Biochemist: The target is a UTRA domain-containing protein from an unclassified Actinomadura.

Target sequence: MVRRARPAEVAETLGLPAGEPNCLVRRRRLLASGIPVRLNASWFPLDIAGGTVLEEEAPVIVGGVKTALAELGYPQVTAREHITPSRLPTDAEALALEISPERTVMEIMHVGRTAEGKAVEVTITVAPAHYLVAEYEFPLA

Starting minibinder: MSETVDLGDKTVEKNRRAVIIRYKKSGIIIRFYAREPILTYIFRALEEGNAPPYVALVIKYVLNR

A model of the two together, with the target as the first chain:
Amino acid sequence: MVRRARPAEVAETLGLPAGEPNCLVRRRRLLASGIPVRLNASWFPLDIAGGTVLEEEAPVIVGGVKTALAELGYPQVTAREHITPSRLPTDAEALALEISPERTVMEIMHVGRTAEGKAVEVTITVAPAHYLVAEYEFPLA
Amino acid sequence: MSETVDLGDKTVEKNRRAVIIRYKKSGIIIRFYAREPILTYIFRALEEGNAPPYVALVIKYVLNR
């Protein structure tokens, strides 16, 4: 549970007015063998999520965030993602991911909407662009 | 030594240099070359059905080519 000033893009996406804090944020740092591999920040309108299981500090929401929102009356039926395949991390991101500031990250902004088109979740995922080479073969004839 | 899991529609193998996905029906093979601990991270994530973001993007590109 954390209430914080939200990025302007998140507020606009959720259709929330500027000014006082009106979002609940849930942050997570995922580790693989002790190595940070992902940062998640999930933003919810406070009038939907405040005082609910989503505000609890517990590390796991049973059934996941989308199920929890559905049980509160906000089932999500569509999602849209904006993918930034490569950008430099912010200083806070580099610190949290334990990477040098010149190592790029991938950002995914996920927006979940109800059947009525109401945006009820914005989740921002930031992951290091692990240095890897992908190879595949395909026929030309 | 290598380790392989069968996920039904595909197999996923990890050896010292790569994680290799073999799609049974199409015959498509995707190889991800990286260093440890990244290879193990990729392998375990694929085993759990939750490809890491960068890996998932590559898979989508290859399968939709």

Structural biologist: All structures and effects on binding here come from computation, not experiment.

Biochemist: Is the binder's Y33L/Y61W variant a predicted gain, loss or neutral for binding?

Structural biologist: A large loss. In the template, our best design so far, Tyr33 pairs its backbone with the target's Val133 and hydrogen-bonds to its Glu135, while Tyr61 rests against target Tyr136. Leucine lacks the hydroxyl and tryptophan needs more room, but with no reliable placement for this design, either could be responsible.

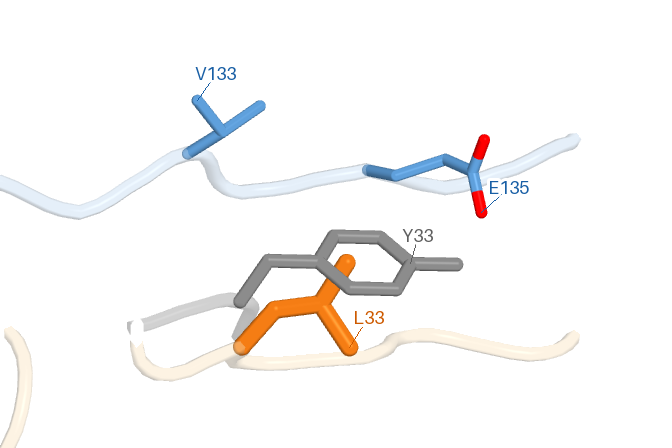
Y33L laid onto the template's pose near target Val133 and Glu135, with old side chains gray, new ones orange and target residues blue. Dashes in these pictures mark polar contacts in a single prediction; a bond that most other predictions lack is treated as absent in the text.

Biochemist: How does L57A/Y61F stack up against the template on predicted binding?

Structural biologist: Behind it. Both sit in the binder's second helix. Ala57 still meets target Met106, as leucine did, but Phe61 only grazes target Tyr136. Smaller side chains probably leave this surface less well covered.

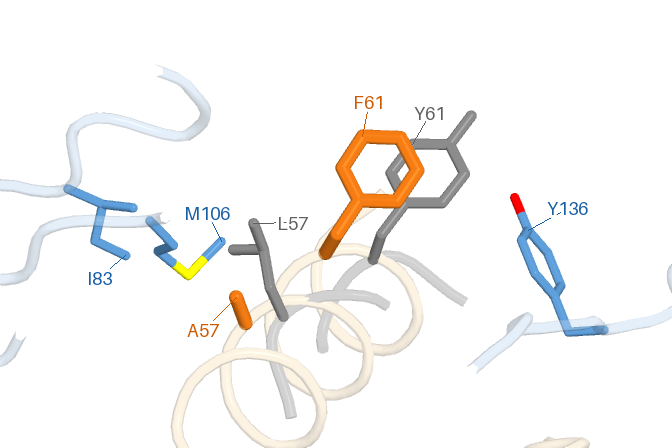
L57A/Y61F with target Ile83, Met106 and Tyr136.

Biochemist: How does A34I/L57F look for binding in the model?

Structural biologist: Very poor, with no dependable complex. Ala34, in a binder loop, lay against target Leu132, and Leu57 against target Met106. A branched side chain may crowd the loop, though the phenylalanine could also be at fault.

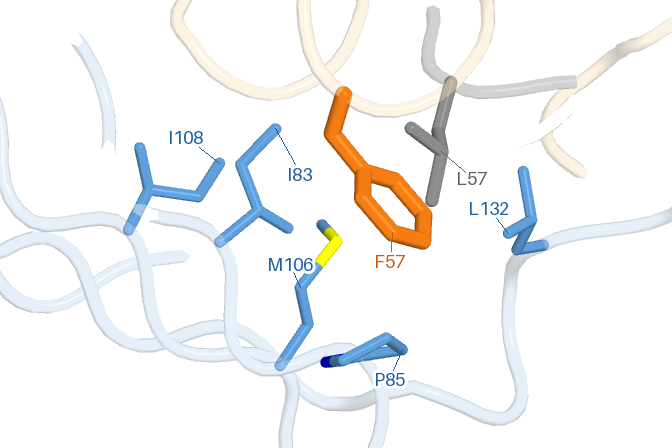
L57F among target Ile83, Pro85, Met106, Ile108 and Leu132.

Biochemist: Is A34L/Y41M/P53W expected to help or hurt?

Structural biologist: It hurts badly, and the binder's position becomes uncertain. Besides enlarging Ala34, it removes the first helix's Tyr41 ring from target Ala32 and Val37, and puts a bulky indole where Pro53 met target Arg38. Their effects can't be separated.

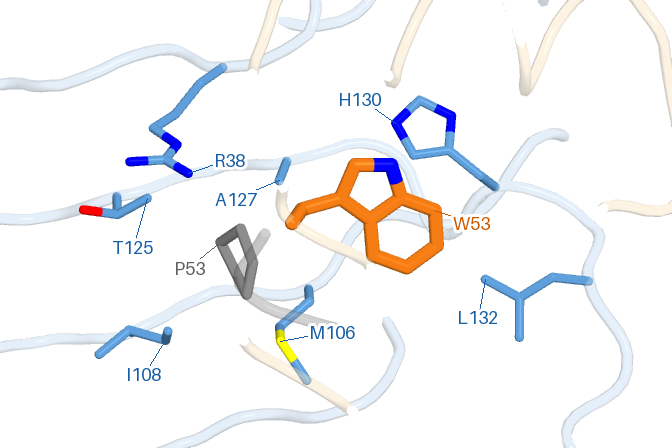
P53W laid onto the template's pose near target Arg38, Ile108 and Thr125.

Biochemist: True or false: R31E/R65L strengthens predicted binding.

Structural biologist: False; it is essentially unchanged, and the template stays. Glu31 trades a salt bridge with target Glu135 for a nearby like charge, yet keeps the backbone hydrogen bond. Leu65 loses arginine's hydrogen bond to target Tyr136 but still leans on that ring and target Phe138. Backbone pairing and packing may matter more here than charge.

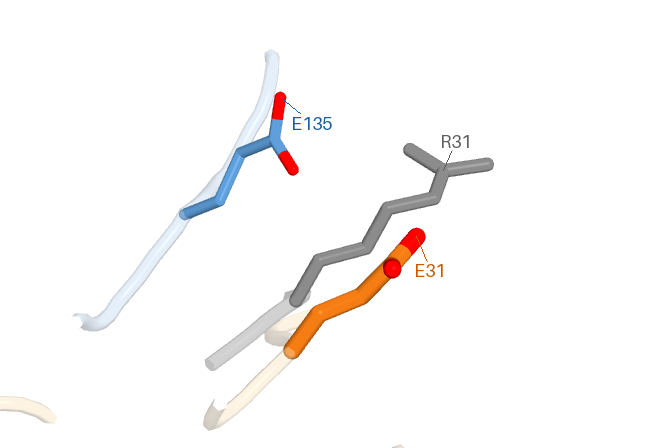
R31E beside target Glu135.

Biochemist: How would you describe the predicted impact of Y41F/P53E?

Structural biologist: Strongly negative, most likely, with no trustworthy pose. Phenylalanine keeps the ring that covered target Ala32 and Val37, dropping only the hydroxyl. Glutamate might seem to suit target Arg38, but gives up proline's compact, rigid ring. The old contacts don't settle the cause.

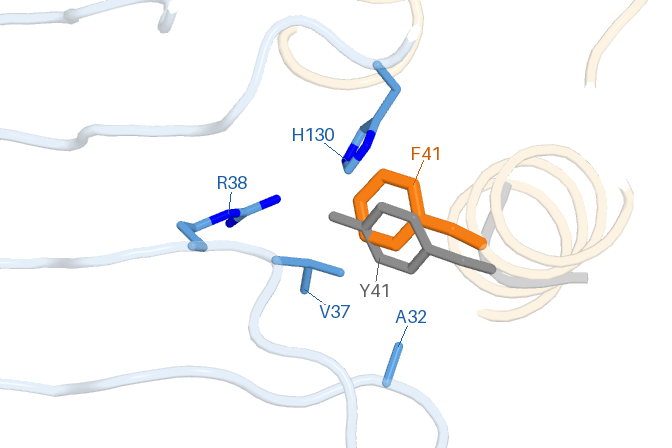
Y41F laid onto the template's pose near target Ala32, Val37, Arg38 and His130.

Biochemist: Would you label L57Y/K60R a computed gain, loss or neutral?

Structural biologist: A gain, and it becomes the template. Tyr57 keeps leucine's contact with target Met106 and extends to target Ile83 and Pro85. Arg60 forms a salt bridge with target Glu81, where lysine had no lasting partner. Binder Pro53 also reaches target Ala127, while Arg65 loses its hydrogen bond. Wider hydrophobic coverage and the charge pair could both contribute.

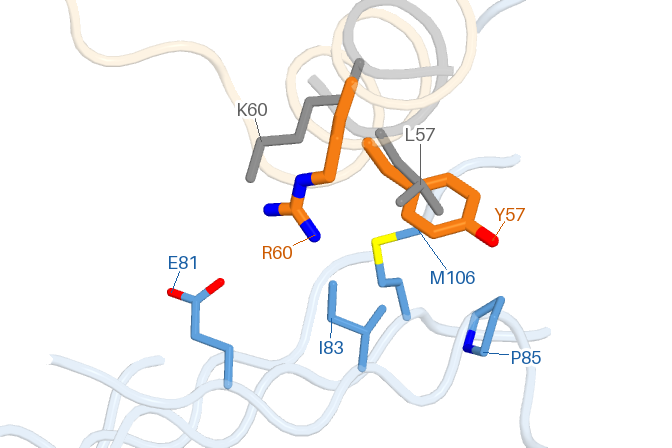
L57Y/K60R with target Glu81, Ile83, Pro85 and Met106.

Biochemist: Where does I30L/I38L/Y54M stand against the new template in the predictions?

Structural biologist: Far behind, without a credible pose. Binder Ile30 hardly reached the target, but Ile38 lay against target Tyr131, and Tyr54 spanned target Met106, Ala129 and Leu132. Flexible methionine may replace that broad ring poorly, though the leucines could matter too.

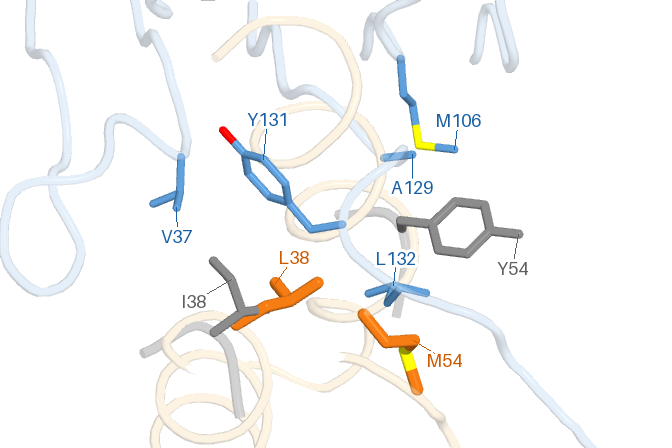
Y54M/I38L laid onto the template's pose near target Met106, Ala129, Tyr131 and Leu132.

Biochemist: What is the modelled outlook for R31Y/Y54W/V58W?

Structural biologist: Very poor; the binder finds no convincing placement. Tyrosine removes the salt bridge to target Glu135, and tryptophans replace neighbors on the second helix: Tyr54, over target Leu132, and little Val58, against target Ala134. Crowding is plausible.

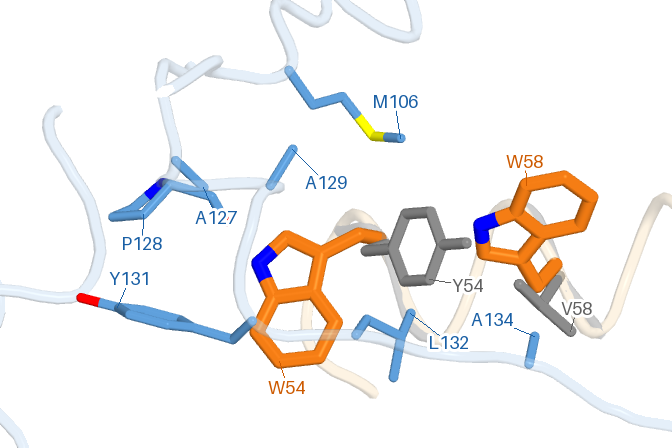
Y54W/V58W near target Met106, Leu132 and Ala134.

Biochemist: Does P37K/I42V help or hurt in the model?

Structural biologist: It hurts a great deal, leaving the pose unresolved. In the first helix, Pro37 rested on target Ser33 and Ile35, while Ile42 just brushed target Leu132. Those modest contacts don't explain so large a drop.

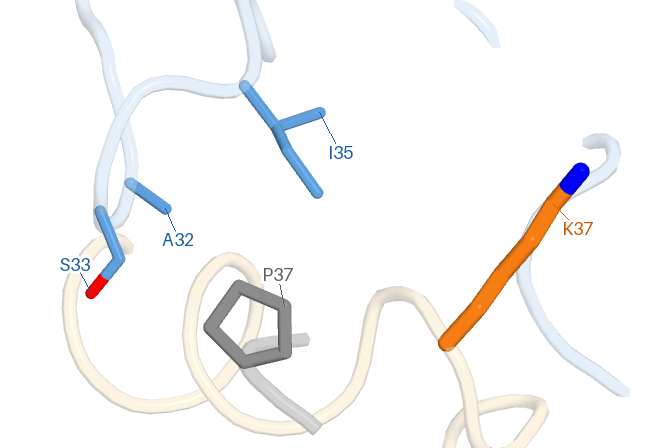
P37K laid onto the template's pose near target Ala32, Ser33 and Ile35.

Biochemist: True or false: Y33F/P53H/R60E should strengthen binding.

Structural biologist: False; predicted binding gets weaker. Phe33 keeps the backbone pairing but loses the hydrogen bond to target Glu135. His53 shifts from target Arg38 and Ala127 to Ile108 and Thr125, and Glu60 cannot bridge to target Glu81. Small gains elsewhere apparently don't compensate.

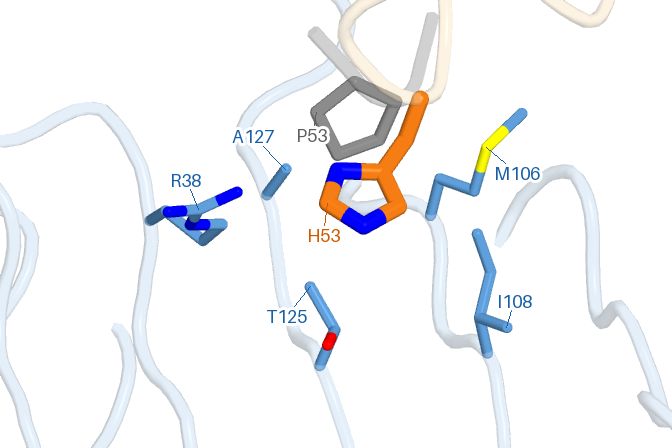
P53H among target Arg38, Ile108, Thr125 and Ala127.

Biochemist: What impact on binding is expected from Y57F/V62L?

Structural biologist: Very negative, most likely, and no pose is reliable. Tyr57, over target Ile83, Pro85 and Met106, loses its hydroxyl, while Val62 grows against target Tyr136. Both designs with Phe57 fare badly, hinting that a ring alone is insufficient, but each carries another change.

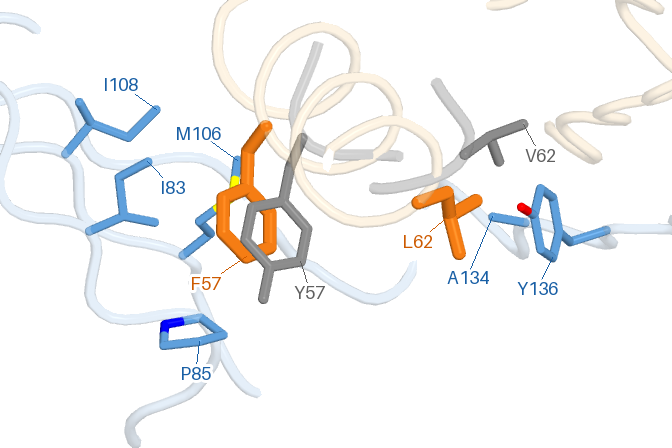
Y57F/V62L near target Ile83, Pro85, Met106 and Tyr136.

Biochemist: Gain, loss or neutral for F32W/A34Q, as predicted?

Structural biologist: A heavy loss, with no secure docking. Phe32, on the binder's pairing strand, lay against target Leu132 and Ala134, and Ala34 also met that leucine. Both grow, and every enlargement of Ala34 has accompanied a steep fall, suggesting little room there.

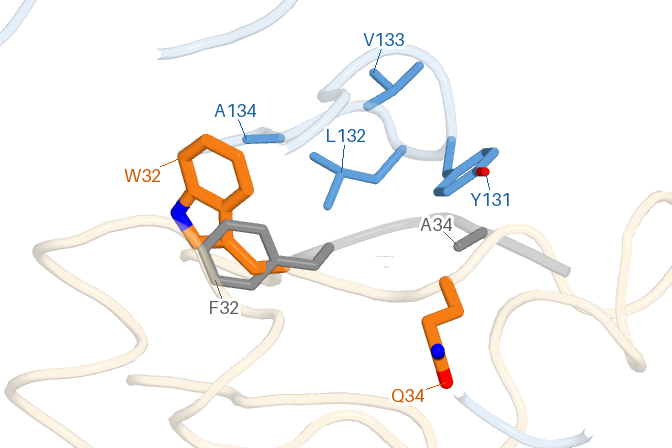
F32W/A34Q laid onto the template's pose along target Tyr131 to Ala134.

Biochemist: How does A34G/P37K compare with the template on computed binding?

Structural biologist: Ahead of it, so both changes carry forward. Gly34 only skims target Tyr131 and Leu132, and Lys37 keeps proline's contacts with target Ser33 and Ile35. Binder Ile38 and Ile42 now settle against target Leu132, Ile38 also reaching target Ile35, while Tyr54 leaves target Met106 and Ala129. Since P37K fared badly alongside I42V, context matters; glycine may let the first helix sit closer.

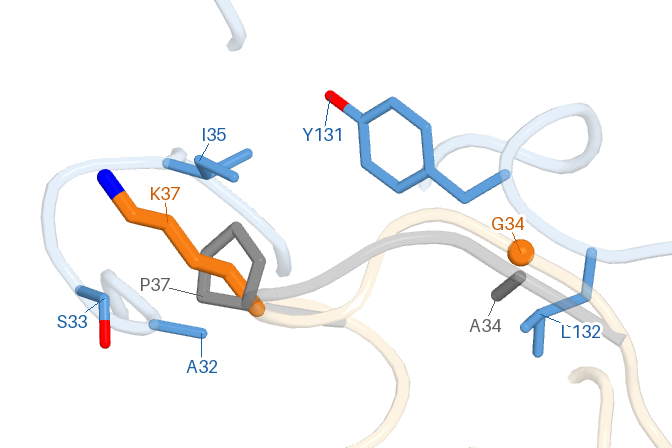
P37K/A34G with target Ser33, Ile35, Tyr131 and Leu132.

Biochemist: How do the predictions look for Y33R/Y41V?

Structural biologist: Very poor. Arg33 keeps the backbone pairing and forms a salt bridge with target Glu135. But where Tyr41 covered target Leu30, Ala32 and Val37, valine reaches only the alanine, and binder Tyr61 slips off target Tyr136. The lost packing probably outweighs the charge pair.

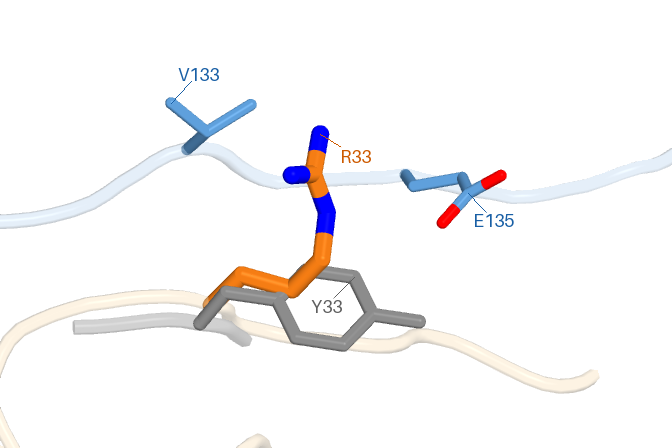
Y33R beside target Val133 and Glu135.

Biochemist: Should Y41H/P53V help or hurt?

Structural biologist: It is predicted to hurt. His41 holds target Ala32 and Val37 but misses Leu30. Val53 keeps proline's contact with target Ile108 but not Ala127, and binder Tyr57 loses target Pro85. Hydrophobic coverage seems to thin on both helices.

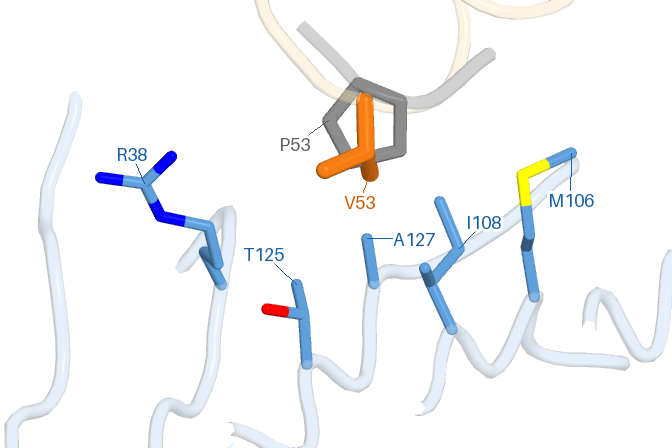
P53V near target Arg38, Ile108 and Ala127.

Biochemist: True or false: I30F/Y33R/R35E improves modelled binding.

Structural biologist: False; it weakens. Phe30 gains packing against target Tyr136, but binder Tyr61 loses it. Arg33 again bridges to target Glu135 while Arg31 stops doing so, perhaps through competition. In the loop, Glu35 makes only glancing contact with target Ile35, where arginine had rested.

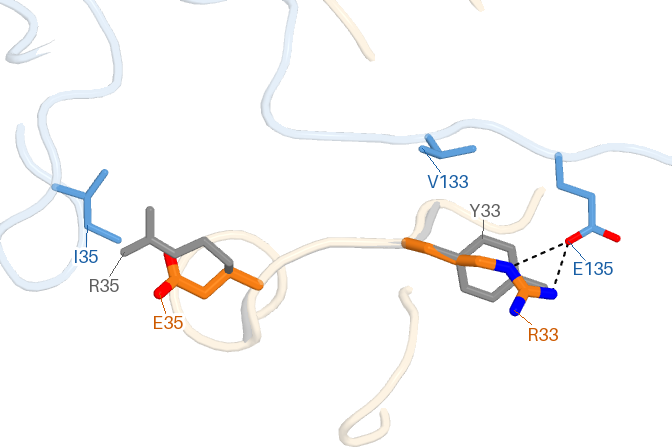
Y33R/R35E near target Ile35, Val133 and Glu135.

Biochemist: How would you describe the computed impact of I42V/A51P/R60L?

Structural biologist: Positive, most likely, and it becomes the template. Val42 meets target Leu132 as isoleucine did. Neither alanine nor proline at binder position 51 has a steady partner. Arg60 was by now only brushing target Glu81 and Ile83, so leucine forfeits little by making no lasting contact. The contacts don't explain the gain; proline might stiffen the loop, and leucine suits a helix.

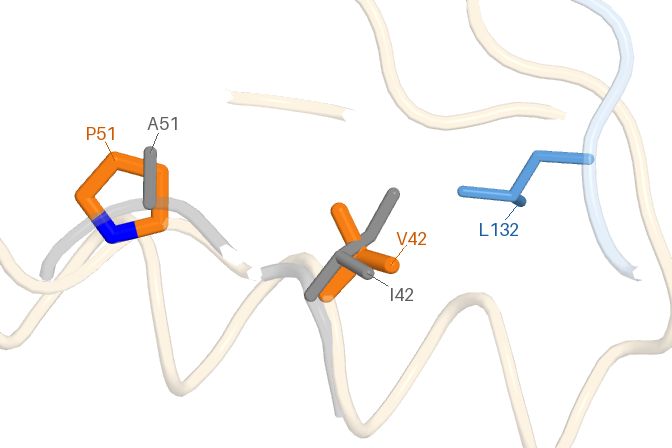
I42V/A51P with target Leu132.

Biochemist: Which design is best overall?

Structural biologist: That last one. It carries A34G/P37K/I42V/A51P/L57Y/K60L relative to the start, and has far better predicted binding and a confidently modelled interface.

Final sequence: MSETVDLGDKTVEKNRRAVIIRYKKSGIIIRFYGREKILTYVFRALEEGNPPPYVAYVILYVLNR

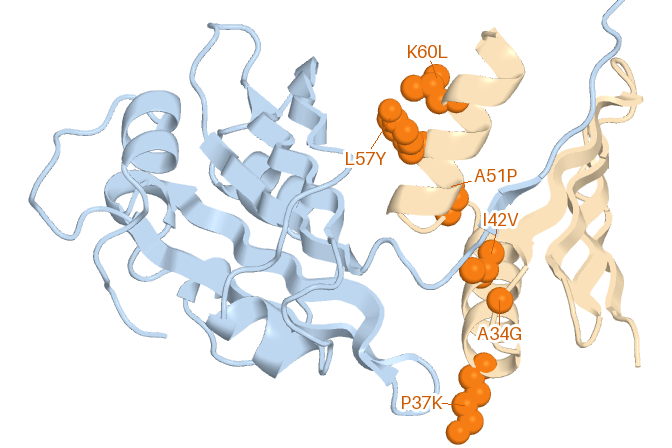
The final complex, target pale blue and binder pale orange, with side chains that differ from the start as orange spheres.

Biochemist: So what does this target want from a binder?

Structural biologist: The predictions favor a strand paired with the target's Val133 and Glu135, supported by hydrophobic packing from two helices. On the binder's strand, they favor Phe32 against target Leu132 and Ala134, and Tyr33 hydrogen-bonded to target Glu135. Arg31's salt bridge appears dispensable. The following loop does best with tiny Gly34.

In the first helix, they favor aliphatic Ile38 and Val42 against target Leu132, and Tyr41 across target Leu30, Ala32 and Val37. In the second, they favor compact Pro53 by target Arg38 and Ile108, Tyr54 and small Val58 by target Ala134, and Tyr57 over target Ile83, Pro85 and Met106. Binder Tyr61, Val62 and Arg65 cover target Tyr136, while position 60 needs no charge.

They disfavor enlarging binder positions 34, 53 and 58, replacing the interface tyrosines, and giving up packing for a salt bridge. Every change came with others, though, so these preferences are inferences from combinations.